Interviewer: A tryptophan sits beside a tyrosine on a helix of our target, a bacterial MerR family transcriptional regulator. The target sequence is: MPYKKPNIEKIHFPIGEVAEMLNVAPSVLRYWEKEFSIIKPFKNAKGNRYYTNKDIDNLKLIQYLLKQKGLTIEGAKHYIKNKNESRLDKQVSIISKLNNIKQELIEIKNNLNLLNIRNSNEQKQE

The starting minibinder, 65 residues long, is: NRRAYYRRLPRRLYNRAMRNGGEMSPQEEQEMDAAFDALEEEEAEGGDDEDEEEERRRRRRRRRQ

Backbone model:
């Protein structure tokens, strides 16, 4: 048997296996395929669906948006469309990180101003 | 007509499942899969681009004027 690598590391996953990974019904995955254009699984000649790791990552994002963030399908579509339409997607990510660093620096500056007050309050000797 | 039913039923079942935390009964899954299978069979046999057909209609309207 010549091909060992495909047995060891799958690059394509059938819908049943993906449904188990995400803990959802397979029909939910088919519904998301119809609603979200970013989901384009490979279909073989028999019509069986196979998902790549990229497809699975996109499905996990959709699940997160719908289940954990509580977005509607239209809200999740909007989120994904903005991310997909932005050729500045990497620039937006960098700007977000810069804003987080800026806020952390502001907090450090404020904490330095408050250290004198906290040192007075932190003397708990019982 | 039939196409509208097969699109409306999955949306209805999906919305109900999401209100119940994403769970679906085995019967609801079977109904939803059957609707999707019917839609896929129609698309495989004669799936056409609706955008192309709508564009043809627009060109014919211009010719009428």
């Amino acid at each position: 048997m010549p091909y060992k690598k495909p047995n060891i590391e799958k690059i394509h996953f059938p819908i049943g296996e993906v449904a188990e990974m995400l803990n959802v019904a397979p029909s939910v995955l088919r519904y998301w395929e119809k609603e979200f254009s970013i989901i384009k699984p490979f279909k073989n000649a028999k019509g069986n669906r196979y998902y790549t790791n990229k497809d699975i990552d996109n499905l996990k994002l959709i699940q997160y948006l719908l289940k954990q963030k509580g977005l509607t399908i239209e809200g999740a579509k909007h989120y994904i469309k903005n991310k997909n339409e932005s050729r500045l997607d990497k620039q937006v990510s960098i700007i977000s990180k810069l804003n987080n660093i800026k806020q952390e620096l502001i907090e450090i500056k404020n904490n330095l101003n408050l250290l004198n007050i906290r040192n007075s309050n932190e003397q708990k000797q019982e | 007509n039939r196409r509208a039913y097969y699109r409306r039923l999955p949306r209805r079942l999906y919305n109900r499942a999401m209100r119940n935390g994403g769970e679906m009964s085995p019967q609801e899954e079977q109904e939803m899969d059957a609707a999707f299978d019917a839609l896929e069979e129609e698309e495989a046999e004669g799936g056409d681009d609706e955008d192309e057909e709508e564009e043809r209609r627009r060109r014919r309207r211009r010719r009428r004027q």

How do they meet?

Designer: Every structure and outcome here is computed, and none is measured. That tryptophan is the target's Trp32. Binder Tyr14, on the first helix, hydrogen-bonds to it and nestles among target Val28, Tyr31, Trp32 and Ile73. On the binder's second helix, Met32 and Phe36 lie against target Tyr31, while acidic side chains pair with target Arg30 and nearby basic residues.

Interviewer: With Glu23Gln + Glu29Asp, how does the binder compare with the start?

Designer: It is predicted to bind better and becomes the current lead. In the binder's loop, Glu23 has no lasting contact, whereas Gln23 hydrogen-bonds to the side chain and backbone of target Asn23. On the second helix, Glu29 rests against target Ala25, while the shorter Asp29 hydrogen-bonds to the side chain and backbone of target Ser27. Either replacement, or both, could explain the gain.

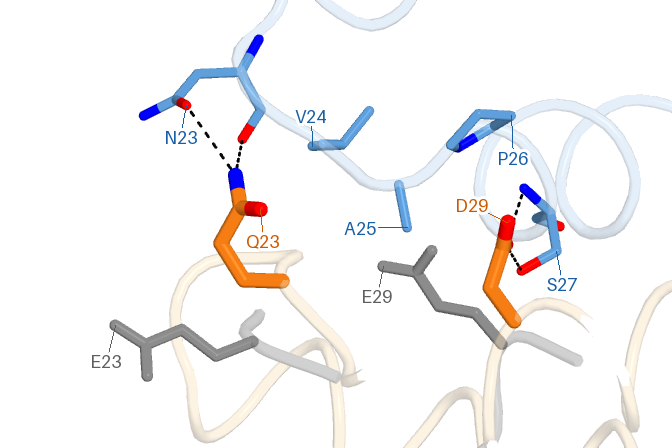
Glu23Gln + Glu29Asp near target Asn23, Ala25 and Ser27, with old side chains gray, new ones orange and target residues blue. The close-ups each come from a single predicted structure, whose polar contacts are dashed; a bond that most other predictions lack is treated as absent in the text.

Interviewer: Is Phe36Leu a stronger binder, a weaker one, or no change?

Designer: No change is predicted, so the current lead stands. Phe36 lies across target Arg30, Tyr31 and Lys34, while leucine reaches only Arg30. A smaller hydrophobic side chain apparently can suffice.

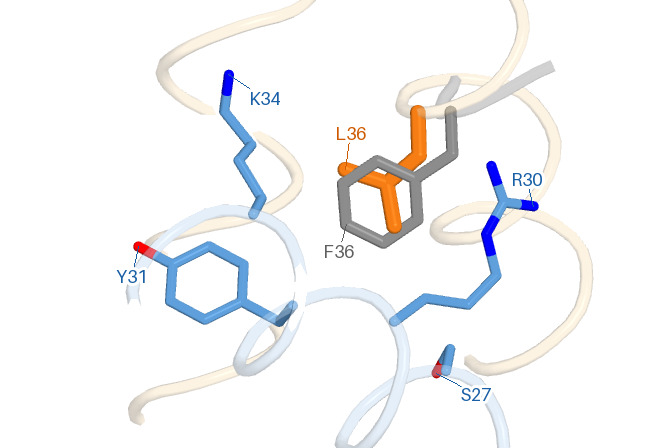
Phe36Leu beside target Ser27, Arg30, Tyr31 and Lys34.

Interviewer: Is Pro10Val an upgrade or a downgrade?

Designer: A predicted upgrade, and it joins the current lead. Both residues touch target Tyr31 from the first helix, and binder Asp29 gains a backbone hydrogen bond to target Ser27. Valine restores the backbone amide hydrogen that proline lacks, which may help the helix settle.

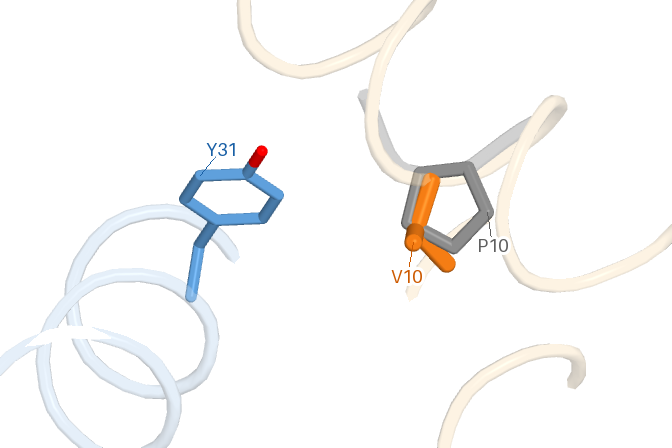
Pro10Val beside target Tyr31.

Interviewer: What does Tyr14His do to the interaction?

Designer: It loosens the modelled interaction. Histidine keeps the hydrogen bond to target Trp32 and still touches Tyr31 and Ile73, but misses Val28. Binder Met18 picks up target Leu66, while binder Asp29 loses its new backbone bond. The smaller, more polar ring probably fills this hydrophobic patch less well.

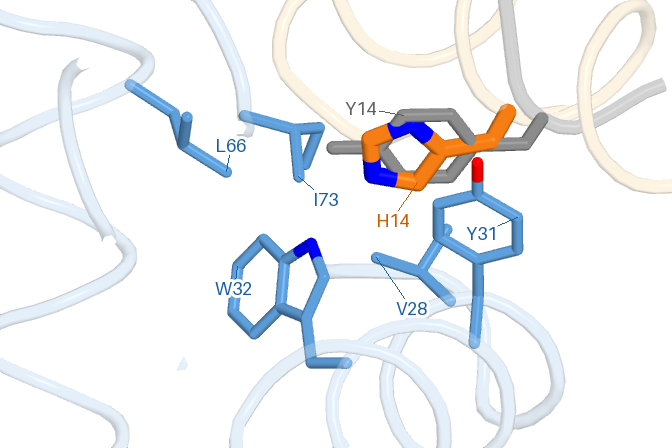
Tyr14His among target Val28, Tyr31, Trp32, Leu66 and Ile73.

Interviewer: How does Gly21Asn + Phe36Val compare with the current lead?

Designer: It is predicted to bind far worse. Asn21 preserves the binder loop's backbone bond to target Lys67. Val36 keeps target Arg30 but gives up Tyr31 and Lys34, the latter now touched by binder Leu39, and binder Asp29 loses its backbone bond. Leucine at 36 sheds the same packing harmlessly, so I suspect valine's poor fit in a helix or the loop's need for glycine.

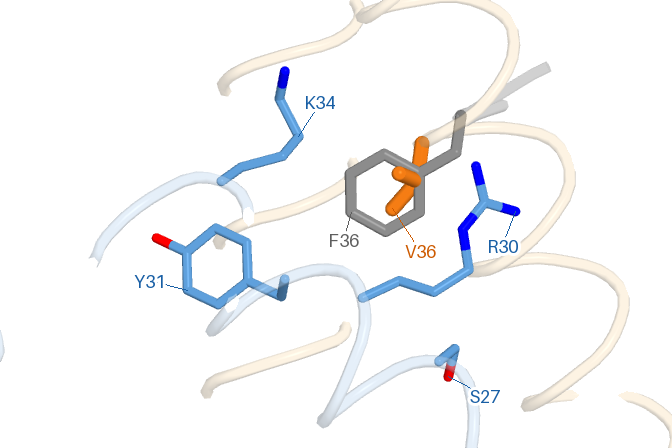
Phe36Val beside target Ser27, Arg30, Tyr31 and Lys34.

Interviewer: Where does Tyr14Ile + Glu43Asp fall: stronger, weaker or unchanged?

Designer: Much weaker, by prediction. The binder cannot be placed reliably, so there are no new contacts to read. In the current lead, Glu43 on the second helix only grazes target Lys34 while Tyr14 is deeply engaged, making the lost tyrosine the likelier cause.

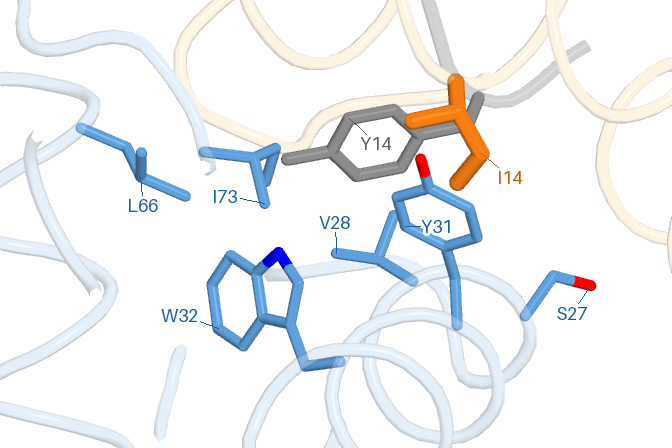
Tyr14Ile with target Val28, Tyr31, Trp32 and Ile73.

Interviewer: Would Gly22Tyr + Asp33Gln be an upgrade or a downgrade?

Designer: Neither; the prediction is a sideways move. In the loop, Tyr22 keeps glycine's backbone bond to target Ala25 and adds packing against target Val24, Val28, Trp32 and Lys67. However, binder Tyr14 loses Val28, and binder Met18 loses Trp32 and Lys67. On the second helix, Gln33 offers target Arg30 a hydrogen bond without the salt bridge, and binder Glu40 nears the like-charged target Glu33. Gains and losses may cancel.

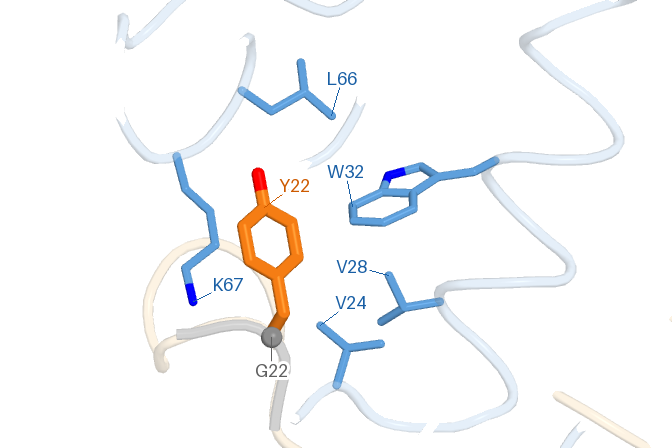
Gly22Tyr among target Val24, Val28, Trp32, Leu66 and Lys67.

Interviewer: What happens to the interaction with Gln23Arg + Asp33Asn?

Designer: Nothing notable; it is expected to hold. Arg23 leans on target Asn23 without glutamine's hydrogen bonds, Asn33 trades the salt bridge to target Arg30 for a hydrogen bond, and binder Asp29 loses its backbone bond. Binder Asp37 and Glu40 also pair with that arginine, which may make one charge dispensable.

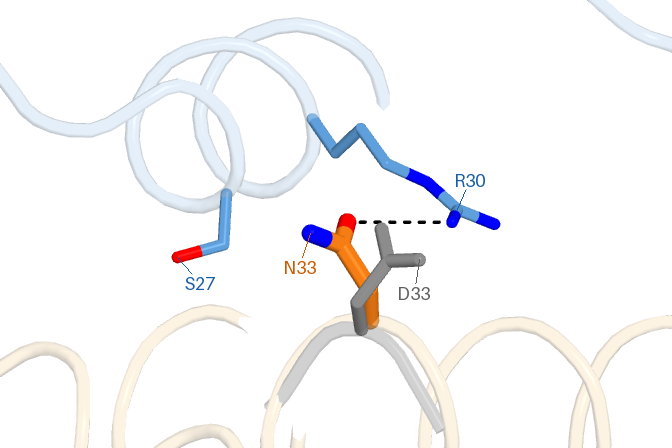
Asp33Asn beside target Ser27 and Arg30.

Interviewer: How does Tyr14Asp + Asp29Asn fare against the current lead?

Designer: Its computed binding is worse, and the binder sits differently. Asp14 leaves the target's aromatic pair for Thr72 and Ile73, bonding to the backbone of Ile73 and Glu74, close to Glu74's negative charge. Asn29 loses target Ser27 and merely brushes Leu66 and Lys67. A small charged residue probably suits the hydrophobic patch poorly, though either replacement could drive the shift.

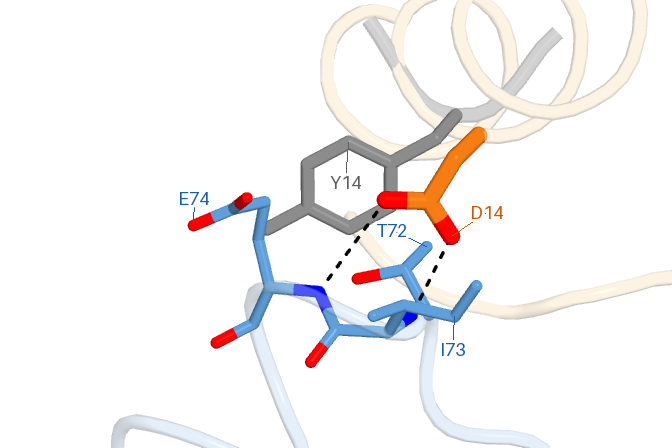
Tyr14Asp near target Thr72, Ile73 and Glu74, with the old binder laid onto the new pose.

Interviewer: Stronger, weaker or no change for Asn1Ser + Gln30Arg?

Designer: Stronger in the prediction, and this design becomes the current lead. Neither binder position, at the chain's start or on the second helix, has a steady target contact before or after. The contacts do not explain this gain.

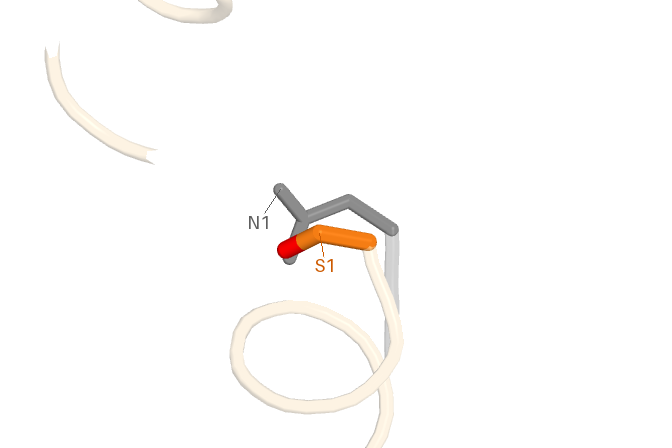
Asn1Ser, with no target residue close enough to draw.

Interviewer: Is Tyr14His + Phe36Leu a step up or down?

Designer: A predicted step down. His14 retains the bond to target Trp32 but loses Val28, and binder Met18 lets go of target Lys67. Leu36 touches target Arg30 and Tyr31, just as phenylalanine does in the current lead. The earlier single replacements point toward histidine as the cause.

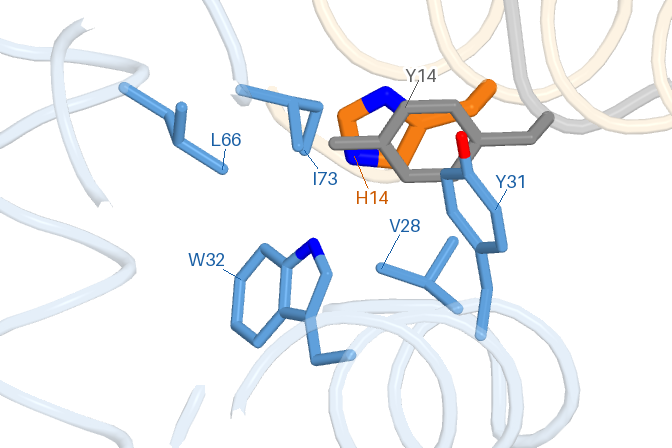
Tyr14His beside target Val28, Tyr31, Trp32, Leu66 and Ile73.

Interviewer: What does Gly22Lys + Phe36His do to the interaction?

Designer: It is predicted to loosen it greatly. Gly22 bonds backbone to backbone with target Ala25, whereas Lys22 finds no lasting partner, and neighbouring binder Gly21 loses its bond to target Lys67. His36 still lies against target Arg30 and Tyr31, adding packing on Ser27 and hydrogen bonds to the backbone of Ser27 and Tyr31. Binder Arg11 picks up target Tyr31, while binder Asp33 loses its backbone bond to target Arg30. The loop's lost bonds may outweigh the new contacts, but a polar ring at 36 could also be costly.

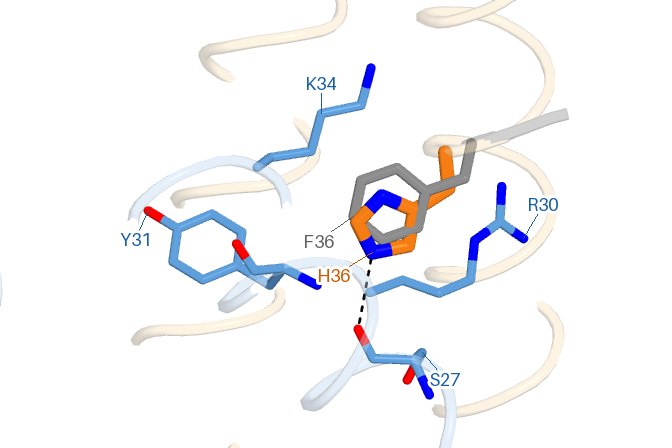
Phe36His beside target Ser27, Arg30, Tyr31 and Lys34.

Interviewer: With Tyr14His alone, now that the binder carries Ser1 and Arg30, how does it compare with the current lead?

Designer: It is again predicted to bind worse. Histidine still bonds to target Trp32 and touches Tyr31, but now misses both Val28 and Ile73. Binder Met18 loses target Lys67, while binder Gln23 adds packing on target Asn23. Keeping the hydrogen bond seems insufficient without tyrosine's fit to the patch.

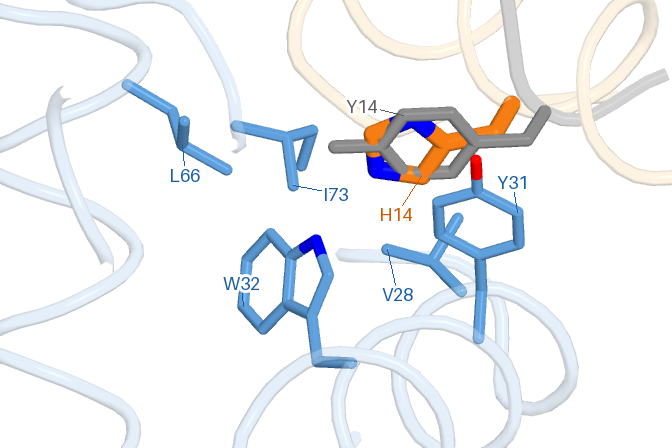
Tyr14His with target Val28, Tyr31, Trp32, Leu66 and Ile73.

Interviewer: Does Gln23Met give a stronger binder, a weaker one, or no change?

Designer: No change in predicted binding, so glutamine stays. Methionine gives up the hydrogen bonds to target Asn23 and instead rests against target Asn23 and Val24. Together with the arginine design, this suggests that packing by a long side chain can stand in for hydrogen bonding at this loop position.

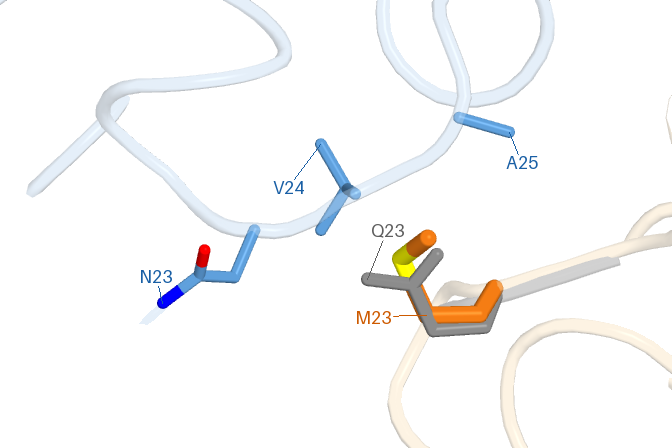
Gln23Met beside target Asn23, Val24 and Ala25.

Interviewer: Is Ala17His + Phe36Tyr an upgrade or a downgrade?

Designer: A large predicted downgrade. On the first helix, Ala17 only brushes target Val28, while His17 presses against it. Tyr36 keeps target Arg30 and Tyr31 and adds Lys34. Yet the binder's loop loses hydrogen bonds, from Gly21 to target Lys67, from Gly22 to target Ala25, and from Gln23 to the backbone of target Asn23. Extra bulk at 17 may push the loop away, although the two replacements cannot be separated here.

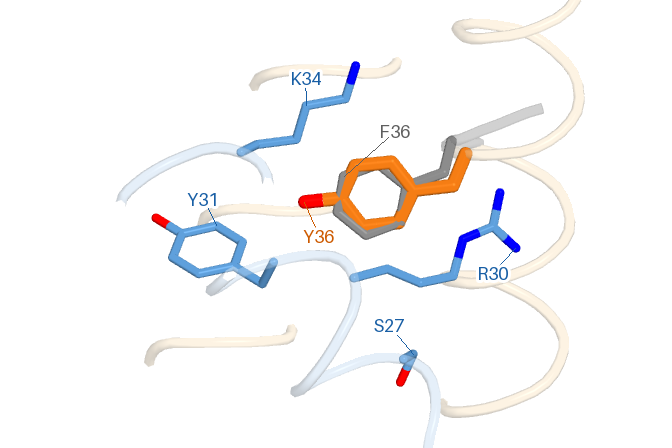
Phe36Tyr beside target Ser27, Arg30, Tyr31 and Lys34.

Interviewer: How does Phe36Leu + Arg63Ala affect the interaction?

Designer: The modelled interaction holds, and the current lead is unchanged. Leu36 keeps target Arg30 and loses Tyr31, while binder Leu39 settles against target Lys34 and binder Gln23 against target Asn23. Position 63, on the binder's third helix, has no lasting target contact as either arginine or alanine. Leucine again looks like an adequate substitute at 36.

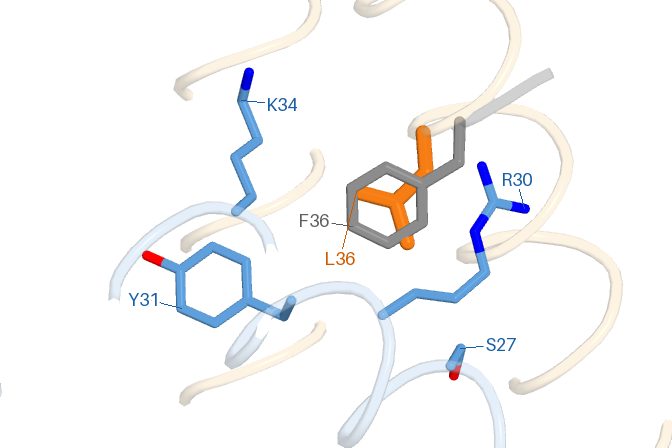
Phe36Leu near target Ser27, Arg30, Tyr31 and Lys34.

Interviewer: Following Tyr14Trp + Asp29Ile, how does the binder compare with the current lead?

Designer: It is predicted to bind far worse. No dependable arrangement of the complex emerges, so I can only reason from the old contacts. Tryptophan may be too bulky for the space Tyr14 occupies among target Val28, Tyr31, Trp32 and Ile73, and isoleucine's side chain cannot make Asp29's hydrogen bonds to target Ser27. Either could be responsible.

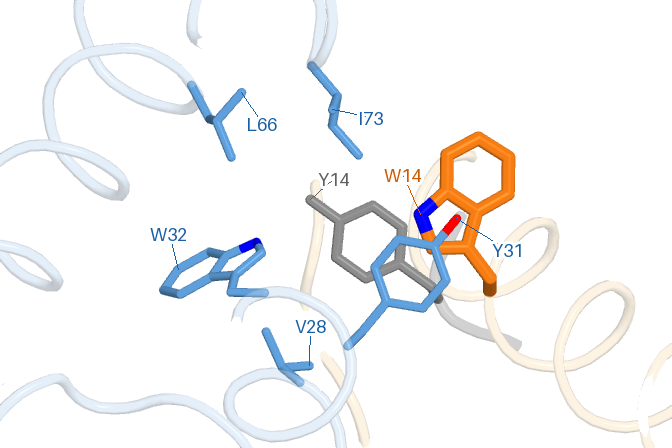
Tyr14Trp laid onto the earlier design's pose, among target Val28, Tyr31, Trp32, Leu66 and Ile73.

Interviewer: Which design comes out best overall?

Designer: The one carrying Asn1Ser + Pro10Val + Glu23Gln + Glu29Asp + Gln30Arg. It is predicted to bind far better than the start, and its interface is modelled with confidence. Its sequence is: SRRAYYRRLVRRLYNRAMRNGGQMSPQEDREMDAAFDALEEEEAEGGDDEDEEEERRRRRRRRRQ

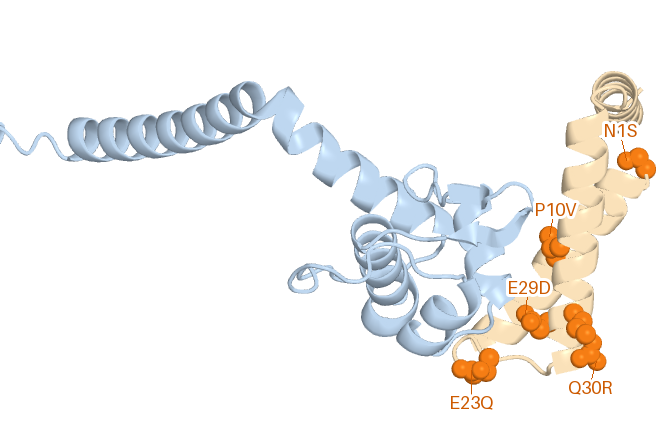
The whole final complex, with the target pale blue, the binder pale orange and the side chains that differ from the start as orange spheres.

Interviewer: So what does this target want from a binder?

Designer: The predictions favor tyrosine at binder position 14, bonding to target Trp32 and filling the patch it forms with Val28, Tyr31 and Ile73. Around it they favor hydrophobic side chains: binder Val10, Met32 and Phe36 against target Tyr31, and binder Met18 against target Trp32 and Lys67. Leucine serves about as well at 36.

They also favor a close-lying binder loop, with the backbone of Gly21 and Gly22 bonding to target Lys67 and Ala25. Binder position 23 accepts glutamine, methionine or arginine. On the second helix, the favored arrangement has Asp29 bonding to target Ser27, and acidic residues at 33, 37 and 40 pairing with target Arg30, with Glu40 also reaching target Lys34 and Arg49. The charge at 33 appears dispensable.

Above all, the predictions argue against replacing binder Tyr14, since every design that does so fares worse. They also suggest caution with valine, histidine or tyrosine at 36, histidine at 17, asparagine at 21, lysine at 22, and asparagine or isoleucine at 29, though each of those appears only alongside another replacement, so its own share of the loss is uncertain.